# Editing a minibinder against a bacterial HTH cro/C1-type protein

Our target was a bacterial HTH cro/C1-type domain-containing protein.

Target sequence: MARKKKIDKEMGFRLKKARTDQKLTYEELAEKSGVSSRYIKEIENHGNVPSIEKLGQLIRALHISADPFFYPVAPADNLDYKRLLVYLSQCTEEQITTILAIVEAYLRTYKHPKE

Starting binder sequence: GDADEEALREFYRQQPRISRIARRATRRAIRNGLVSASQRNRVRRIIRRRASRFFYYYYRYYYRYGGGDDYVDDGNDAPLVDLFYDQFRARIQA

The two are predicted to dock like this:
């Protein structure tokens, strides 16, 4: 049996705000994105999580950044975060794989305060 | 178990796909004259970093809120190549 989905309204709210700020109907967004209007309504009003491909189509059609959908406060002015991005951009793919393994091990033991 | 652990595991599994998407978006950027071929590795790393962030946070969200086995990669990376190419283009034209 498939795992039961939790319902979250934050992604749907953000998509709805982006669409309505641009004064687009569901049908107009469907035409621009290639995602059916029914599918868009399910995301906005019923908290369905879109596939990564469909989410990409919607973000593209709305001409918005993907970042606010997943973490509402990007640490753009966090110096350690910026340094990490610079270091990662200089790594080979092999080095990235090793770094991801280290991060995975750390996160496995980290106690998340909001869980 | 843990939804965050499942997300990290899936993100690791998706690394080859992320690399393919970054290569394809980079090839398009060179073909369309946005950057020179001499910049290929730099541009690929920039696009890969952005794609990695998107994939990582998507699967954290997915396993927390979507979950299950109802999603299958159908091998169609084209929408994601389009997304990351467009985001790269917008950044260098801004």
């Amino acid at each position: 049996m498939a795992r039961k989905k939790k319902i979250d309204k934050e992604m749907g709210f953000r998509l709805k705000k982006a669409r309505t700020d641009q004064k687009l109907t569901y049908e107009e967004l469907a035409e621009k994105s290639g995602v059916s209007s029914r599918y868009i309504k399910e995301i906005e009003n019923h908290g369905n999580v879109p596939s990564i491909e469909k989410l990409g189509q919607l973000i593209r059609a709305l001409h918005i950044s993907a970042d606010p959908f997943f973490y509402p406060v990007a640490p753009a002015d966090n110096l350690d975060y910026k340094r990490l991005l610079v270091y990662l951009s200089q790594c080979t793919e092999e080095q990235i794989t090793t770094i991801l393994a280290i991060v995975e091990a750390y996160l496995r033991t980290y106690k998340h305060p909001k869980e | 178990g843990d939804a965050d652990e499942e997300a990290l595991r899936e993100f690791y599994r998706q690394q080859p796909r992320i690399s393919r998407i970054a290569r394809r978006a980079t090839r398009r950027a060179i073909r369309n004259g946005l950057v020179s071929a001499s910049q290929r590795n730099r541009v690929r790393r920039i696009i890969r970093r952005r794609a990695s962030r998107f994939f990582y946070y998507y699967y954290r969200y997915y396993y927390r809120y979507g979950g299950g086995d109802d999603y299958v990669d159908d091998g169609n990376d084209a929408p994601l190549v389009d997304l990351f190419y467009d985001q790269f283009r917008a950044r260098i034209q801004a």

Every structure and binding effect described here was computed rather than measured.

## 1. N32E

We began with N32E in the binder's first helix, where Asn32 had no lasting contact with the target. The predicted effect was neutral, so the starting sequence remained our working design. Glu32 found no steady partner either, which probably explains why the added charge mattered so little.

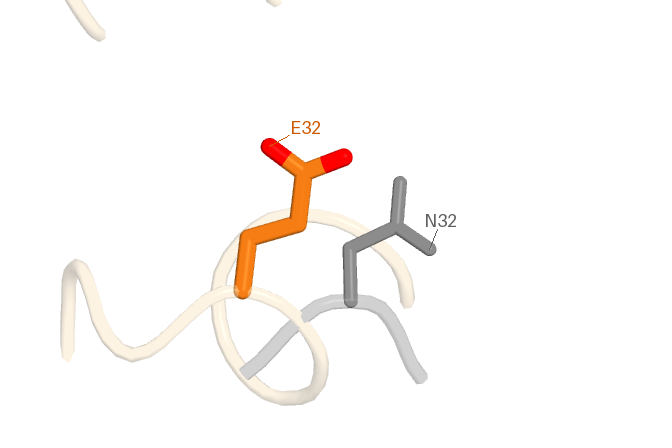
N32E, with the old side chain gray and the new one orange; target residues, blue in close-ups, are too distant to appear here. Throughout, dashed lines are the polar contacts of just the one model drawn; a bond that most other predictions lack is treated as absent in the text.

## 2. Y62M

Next came Y62M in the second helix, where Tyr62 only grazed target Val49. This design scored above the start and became the working design. Met62 settled against Val49, suggesting that a flexible, nonpolar chain fitted there better than a rigid ring. Hydrogen bonds also appeared from the backbone of binder Gly75 to target Glu53, and from binder Gln87 to the target backbone.

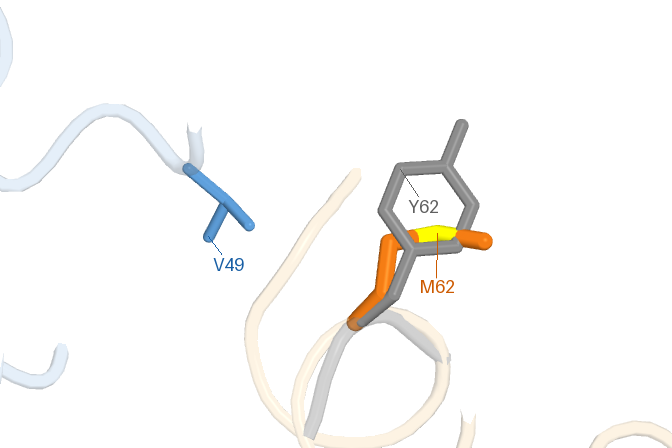
Y62M beside target Val49, with the old binder laid onto the new pose.

## 3. F11M/L83E

F11M/L83E changed Phe11 in the first helix, which touched target Leu100, and Leu83 in the third, which lay against target Ile59 and Arg60. The pair was computed to be strongly unfavorable, and no reliable bound arrangement emerged. A charge beside nonpolar Ile59 may have been costly, but we could not separate the two edits.

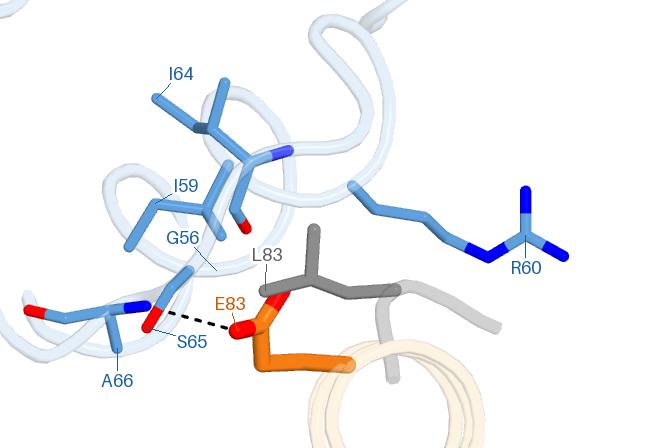
L83E among target Gly56, Ile59, Arg60 and Ala66.

## 4. L83K

L83K alone put a positive charge where leucine had met target Ile59 and Arg60. It scored far below the working design, and the binder could not be placed with confidence. Lysine plausibly suited neither the greasy isoleucine nor the positive arginine.

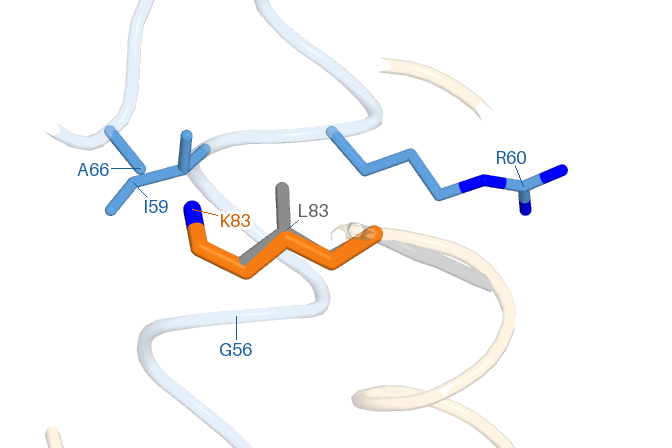
L83K laid onto the earlier pose, near target Ile59 and Arg60.

## 5. Y57N

Y57N shortened a second-helix side chain that rested on target Phe70 and Tyr71. The predicted effect was positive, and the edit joined Y62M in the working design. Asn57 kept only the Phe70 contact, while binder Leu80 regained contact with target Glu53 and binder Gln87 lost its hydrogen bonds. These contacts did not clearly explain the gain.

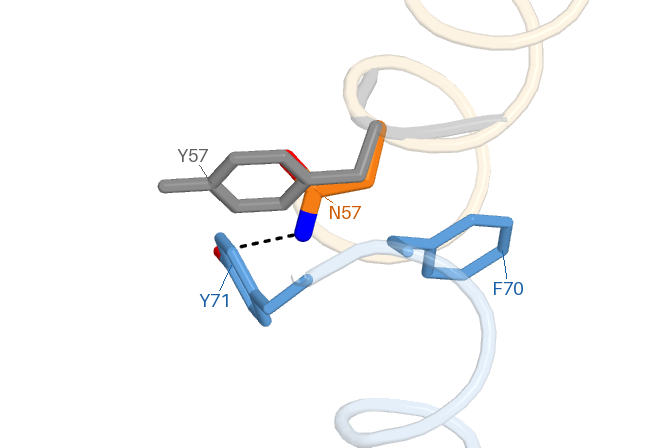
Y57N with target Phe70 and Tyr71, the old binder laid onto the new pose.

## 6. D82G

In the third helix, D82G removed a side chain that leaned on target Arg60. The edit was expected to hurt binding. Gly82 hardly reached the arginine, and glycine's flexibility may also have loosened the helix.

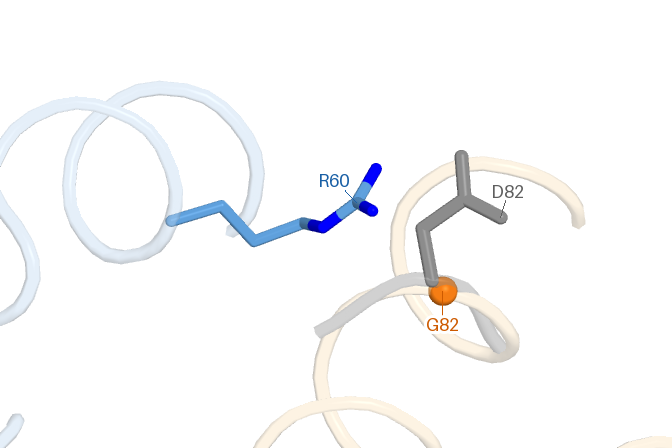
D82G next to target Arg60.

## 7. R17Y/D70E

R17Y/D70E altered first-helix Arg17, which formed a salt bridge with target Glu53, and loop residue Asp70, which touched target Val49. The result scored below the working design. Tyr17 offered Glu53 a hydrogen bond instead, Glu70 only brushed Val49, and the binder shifted. Either the lost charge pair or the longer loop side chain could have been responsible.

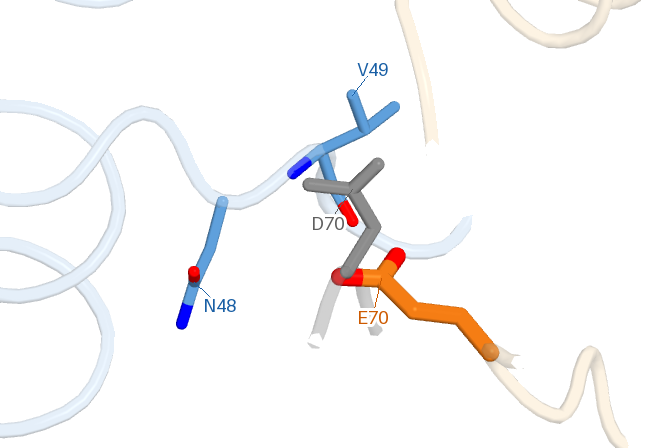
D70E near target Asn48 and Val49, with the old binder laid onto the new pose.

## 8. Y58K

That brought us to Y58K in the second helix. Tyr58 hydrogen-bonded to the backbone of target Pro50 and Ile52, and nestled among those residues, Ser51, Leu55 and Phe70. The predicted effect was strongly negative, leaving no trustworthy complex to inspect. Lysine presumably could not replace the ring, and it brought charge into a largely nonpolar pocket.

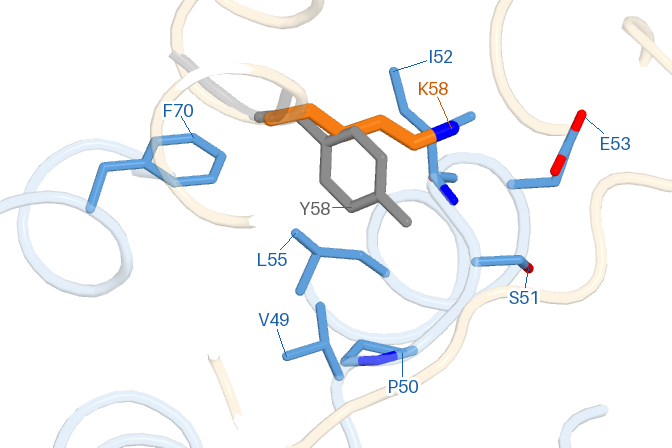
Y58K laid onto the earlier pose, among target Pro50, Ile52, Leu55 and Phe70.

## 9. L80Y

L80Y enlarged a third-helix leucine that sat against target Ile52 and Glu53. This design scored far below the working design. With no dependable placement of the binder, we could only infer that tyrosine was too bulky for the space.

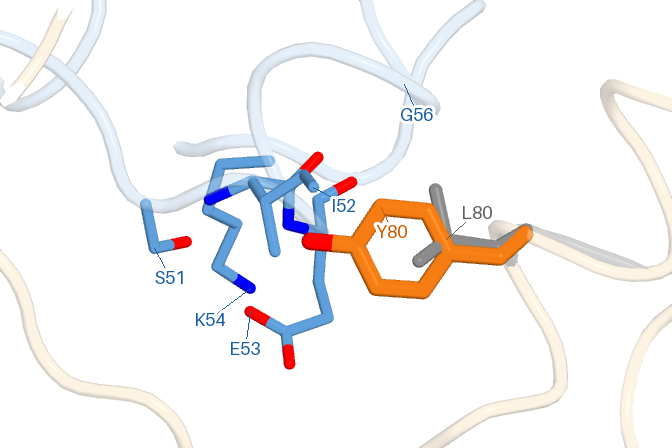
L80Y laid onto the earlier pose, near target Ile52, Glu53 and Gly56.

## 10. Y63Q/Y65R

Y63Q/Y65R replaced two tyrosines late in the second helix. Tyr63 had no steady partner, while Tyr65 touched target Asp8. The pair was computed to be neutral and was not kept. Gln63 stayed free and Arg65 reached target Asp8 and Val49, so this edge of the interface seemed tolerant.

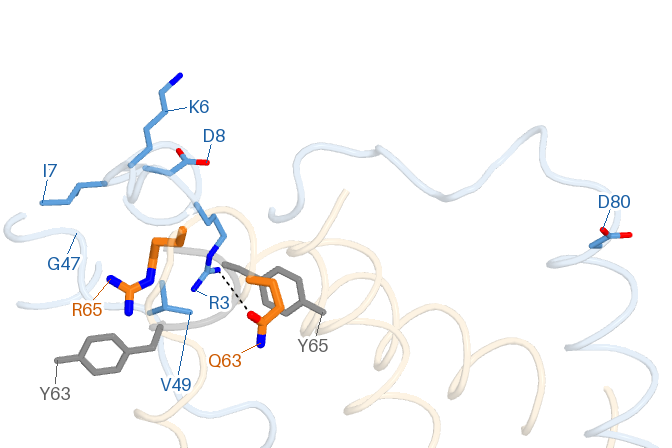
Y63Q/Y65R with nearby target residues, including Lys6, Asp8 and Val49.

## 11. R17E

R17E reversed the charge of the binder arginine that paired with target Glu53. The edit was computed to be unfavorable. Glu17 now faced another acid, and binder Gly75 lost its hydrogen bond to Glu53. Trading attraction for repulsion was the likely cost.

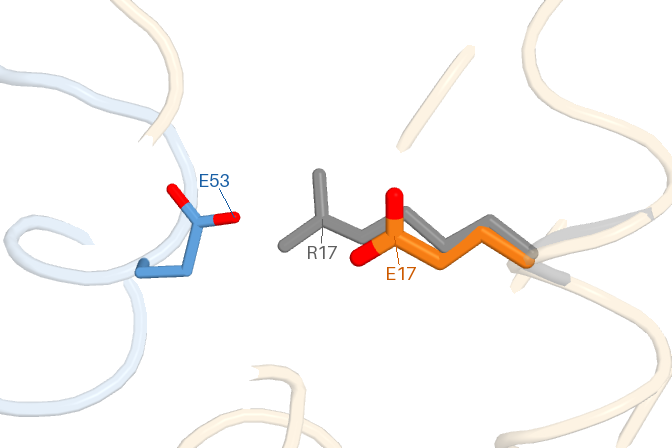
R17E opposite target Glu53, with the old binder laid onto the new pose.

## 12. Y58W

Y58W put a larger ring where tyrosine had bonded to the backbone of target Pro50 and Ile52. The predicted effect was negative. Trp58 still touched target Ser51, Ile52 and Phe70, but it lost the hydrogen bonds and the contacts with Pro50 and Leu55, and the binder moved. Aromatic bulk apparently replaced only part of what tyrosine supplied.

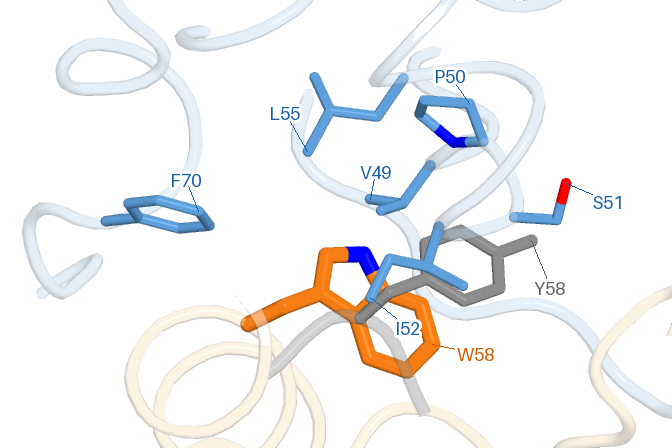
Y58W among target Pro50, Ser51, Ile52, Leu55 and Phe70.

## 13. D86M

D86M replaced a third-helix aspartate that lay against target Arg60 and formed a salt bridge with it. This edit was expected to hurt. Met86 preserved the packing but not the salt bridge, suggesting that the charge was what counted.

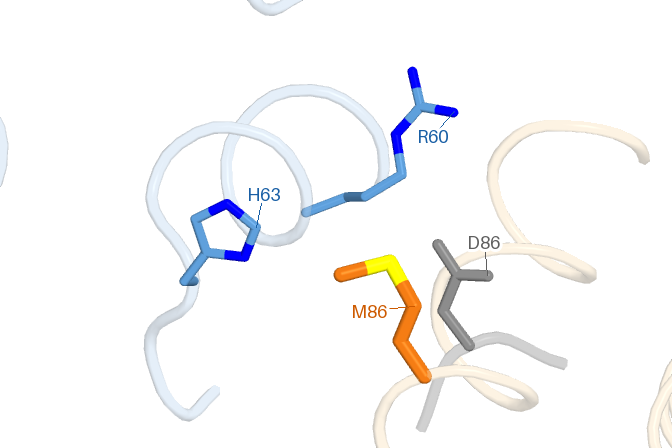
D86M near target Arg60 and His63.

## 14. V72Q

V72Q changed a loop valine that just skimmed target Ser51. It scored about level with the working design and was not carried forward. Gln72 was equally peripheral, probably leaving little to gain or lose.

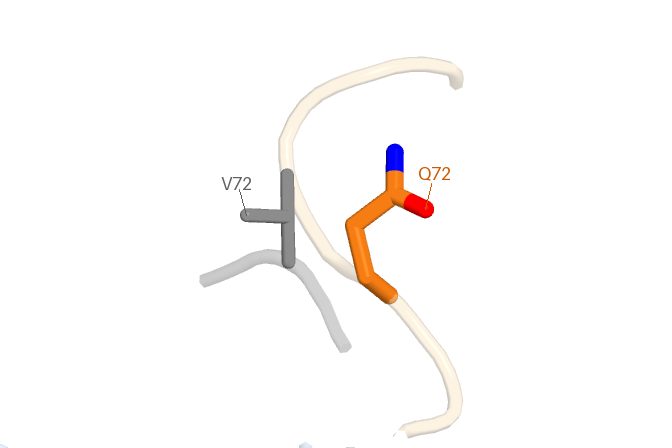
V72Q, with no target residue near enough to draw.

## 15. L83Y

L83Y returned us to Leu83, which in this working design rested on target Arg60. The edit was computed to be unfavorable. Tyr83 reached target Ile59 as well as Arg60, but binder Asp86 no longer packed against that arginine. The ring may have crowded its neighbors, although it cost less than lysine had.

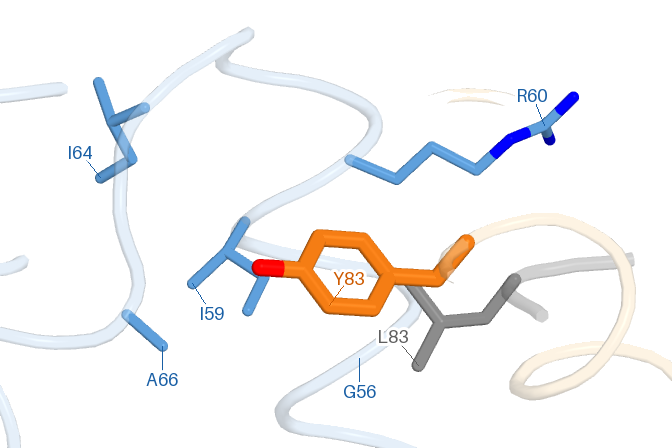
L83Y among target Gly56, Ile59, Arg60 and Ala66.

## 16. Y61L

Y61L replaced a second-helix tyrosine that touched target Asp8, Met11, Val49 and Phe70, with hydrogen bonds to Asp8 and the Met11 backbone. The design scored below the working design. The binder shifted, and Leu61 met only target Ile7 and Phe70. Leucine probably lacked the reach and the hydroxyl needed to span this partly polar patch.

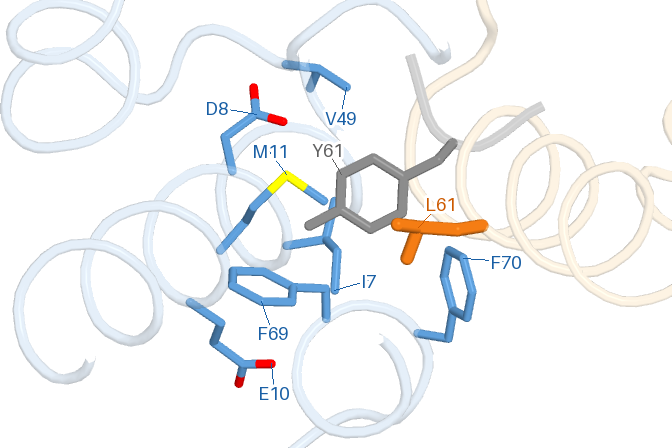
Y61L with target Ile7, Asp8, Met11, Val49 and Phe70.

## 17. F55L/Y61R

F55L/Y61R changed that same Tyr61, between target Asp8 and Phe70, along with second-helix Phe55, which leaned on target Ile52. The pair was expected to hurt badly, and no credible complex emerged. Arginine may have clashed chemically with the nonpolar part of the patch, but the smaller side chain at 55 could also have contributed.

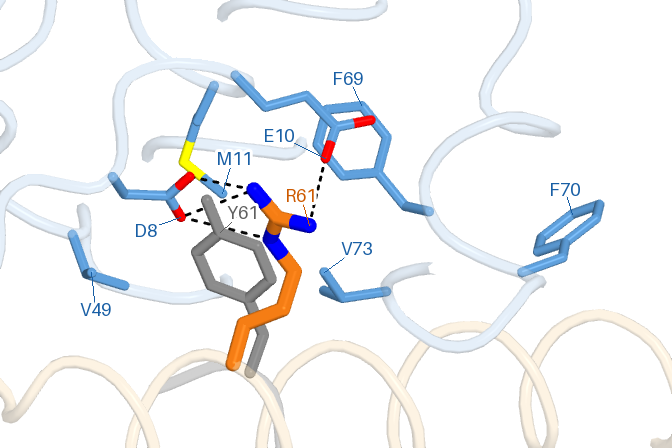
Y61R near target Asp8, Met11, Val49 and Phe70.

## 18. Y58E

Y58E placed an acid where tyrosine had bonded to the target backbone and nestled against Ile52, Leu55 and Phe70. The predicted effect was severely negative, with no reliable placement of the binder. As with lysine, losing the ring while burying a charge was the likely problem.

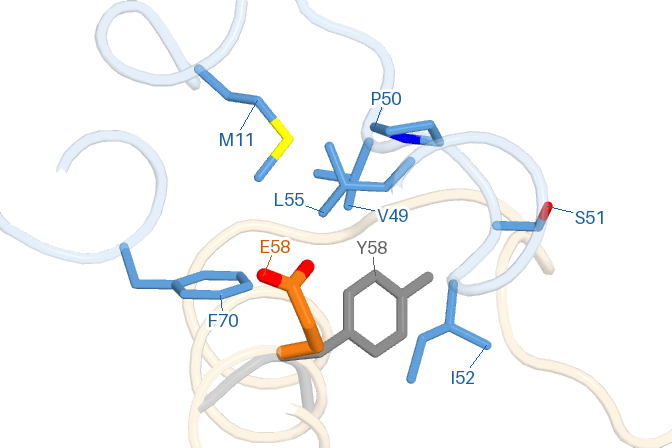
Y58E laid onto the earlier pose, among target Pro50, Ile52, Leu55 and Phe70.

## 19. D73G/F88S

D73G/F88S changed loop residue Asp73, which sat near the like charge of target Glu53, and third-helix Phe88, which had no lasting target contact. The pair was expected to help and entered the working design. Gly73 lightly brushed target Ser51 and Glu53, while Ser88 remained unengaged. Binder Arg50 gained a salt bridge to target Asp67, and binder Gln87 engaged target Ile64 and Ser65. Relief of repulsion was a plausible reason, though neither edit was tested alone.

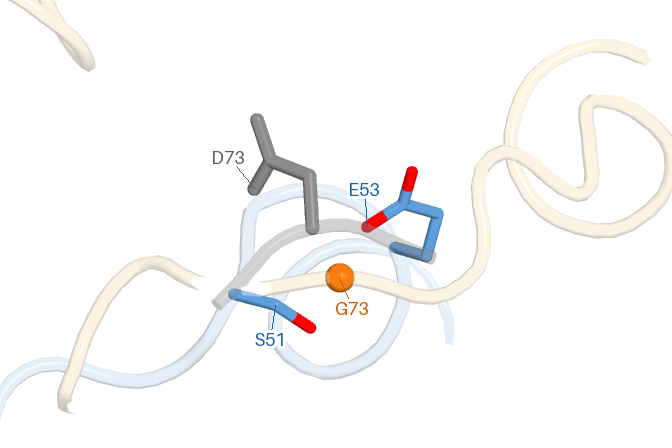
D73G near target Ser51 and Glu53, with the old binder laid onto the new pose.

## What the predictions favored

The best design carried Y57N/Y62M/D73G/F88S. It scored far above the start, and its interface was predicted with confidence.

Final binder sequence: GDADEEALREFYRQQPRISRIARRATRRAIRNGLVSASQRNRVRRIIRRRASRFFYNYYRYMYRYGGGDDYVGDGNDAPLVDLFYDQSRARIQA

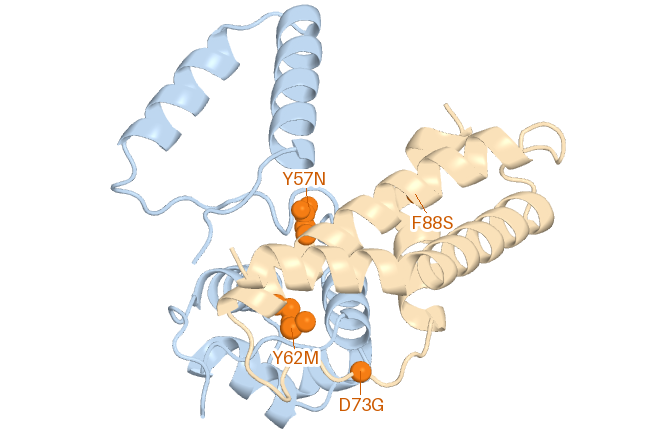
The final complex, with the target pale blue, the binder pale orange and side chains that differ from the start as orange spheres.

So what did this target want? The predictions favored an aromatic face on the binder's second helix, laid over target Val49, Ile52, Leu55 and Phe70. Binder Tyr58 and Tyr61 combined ring packing with hydrogen bonds, and no replacement tried matched them. Phe54 and Phe55 completed that face, though neither was edited alone. Beside them, methionine was preferred to tyrosine at 62, and asparagine at 57.

On the third helix, the predictions favored leucines at 80 and 83. Around these nonpolar contacts they favored complementary charges, with binder Arg17 facing target Glu53, and binder Asp82 and Asp86 facing target Arg60. They argued against charged side chains at binder positions 58 and 83, extra bulk at 58, 80 and 83, and an acid at 17 opposite target Glu53.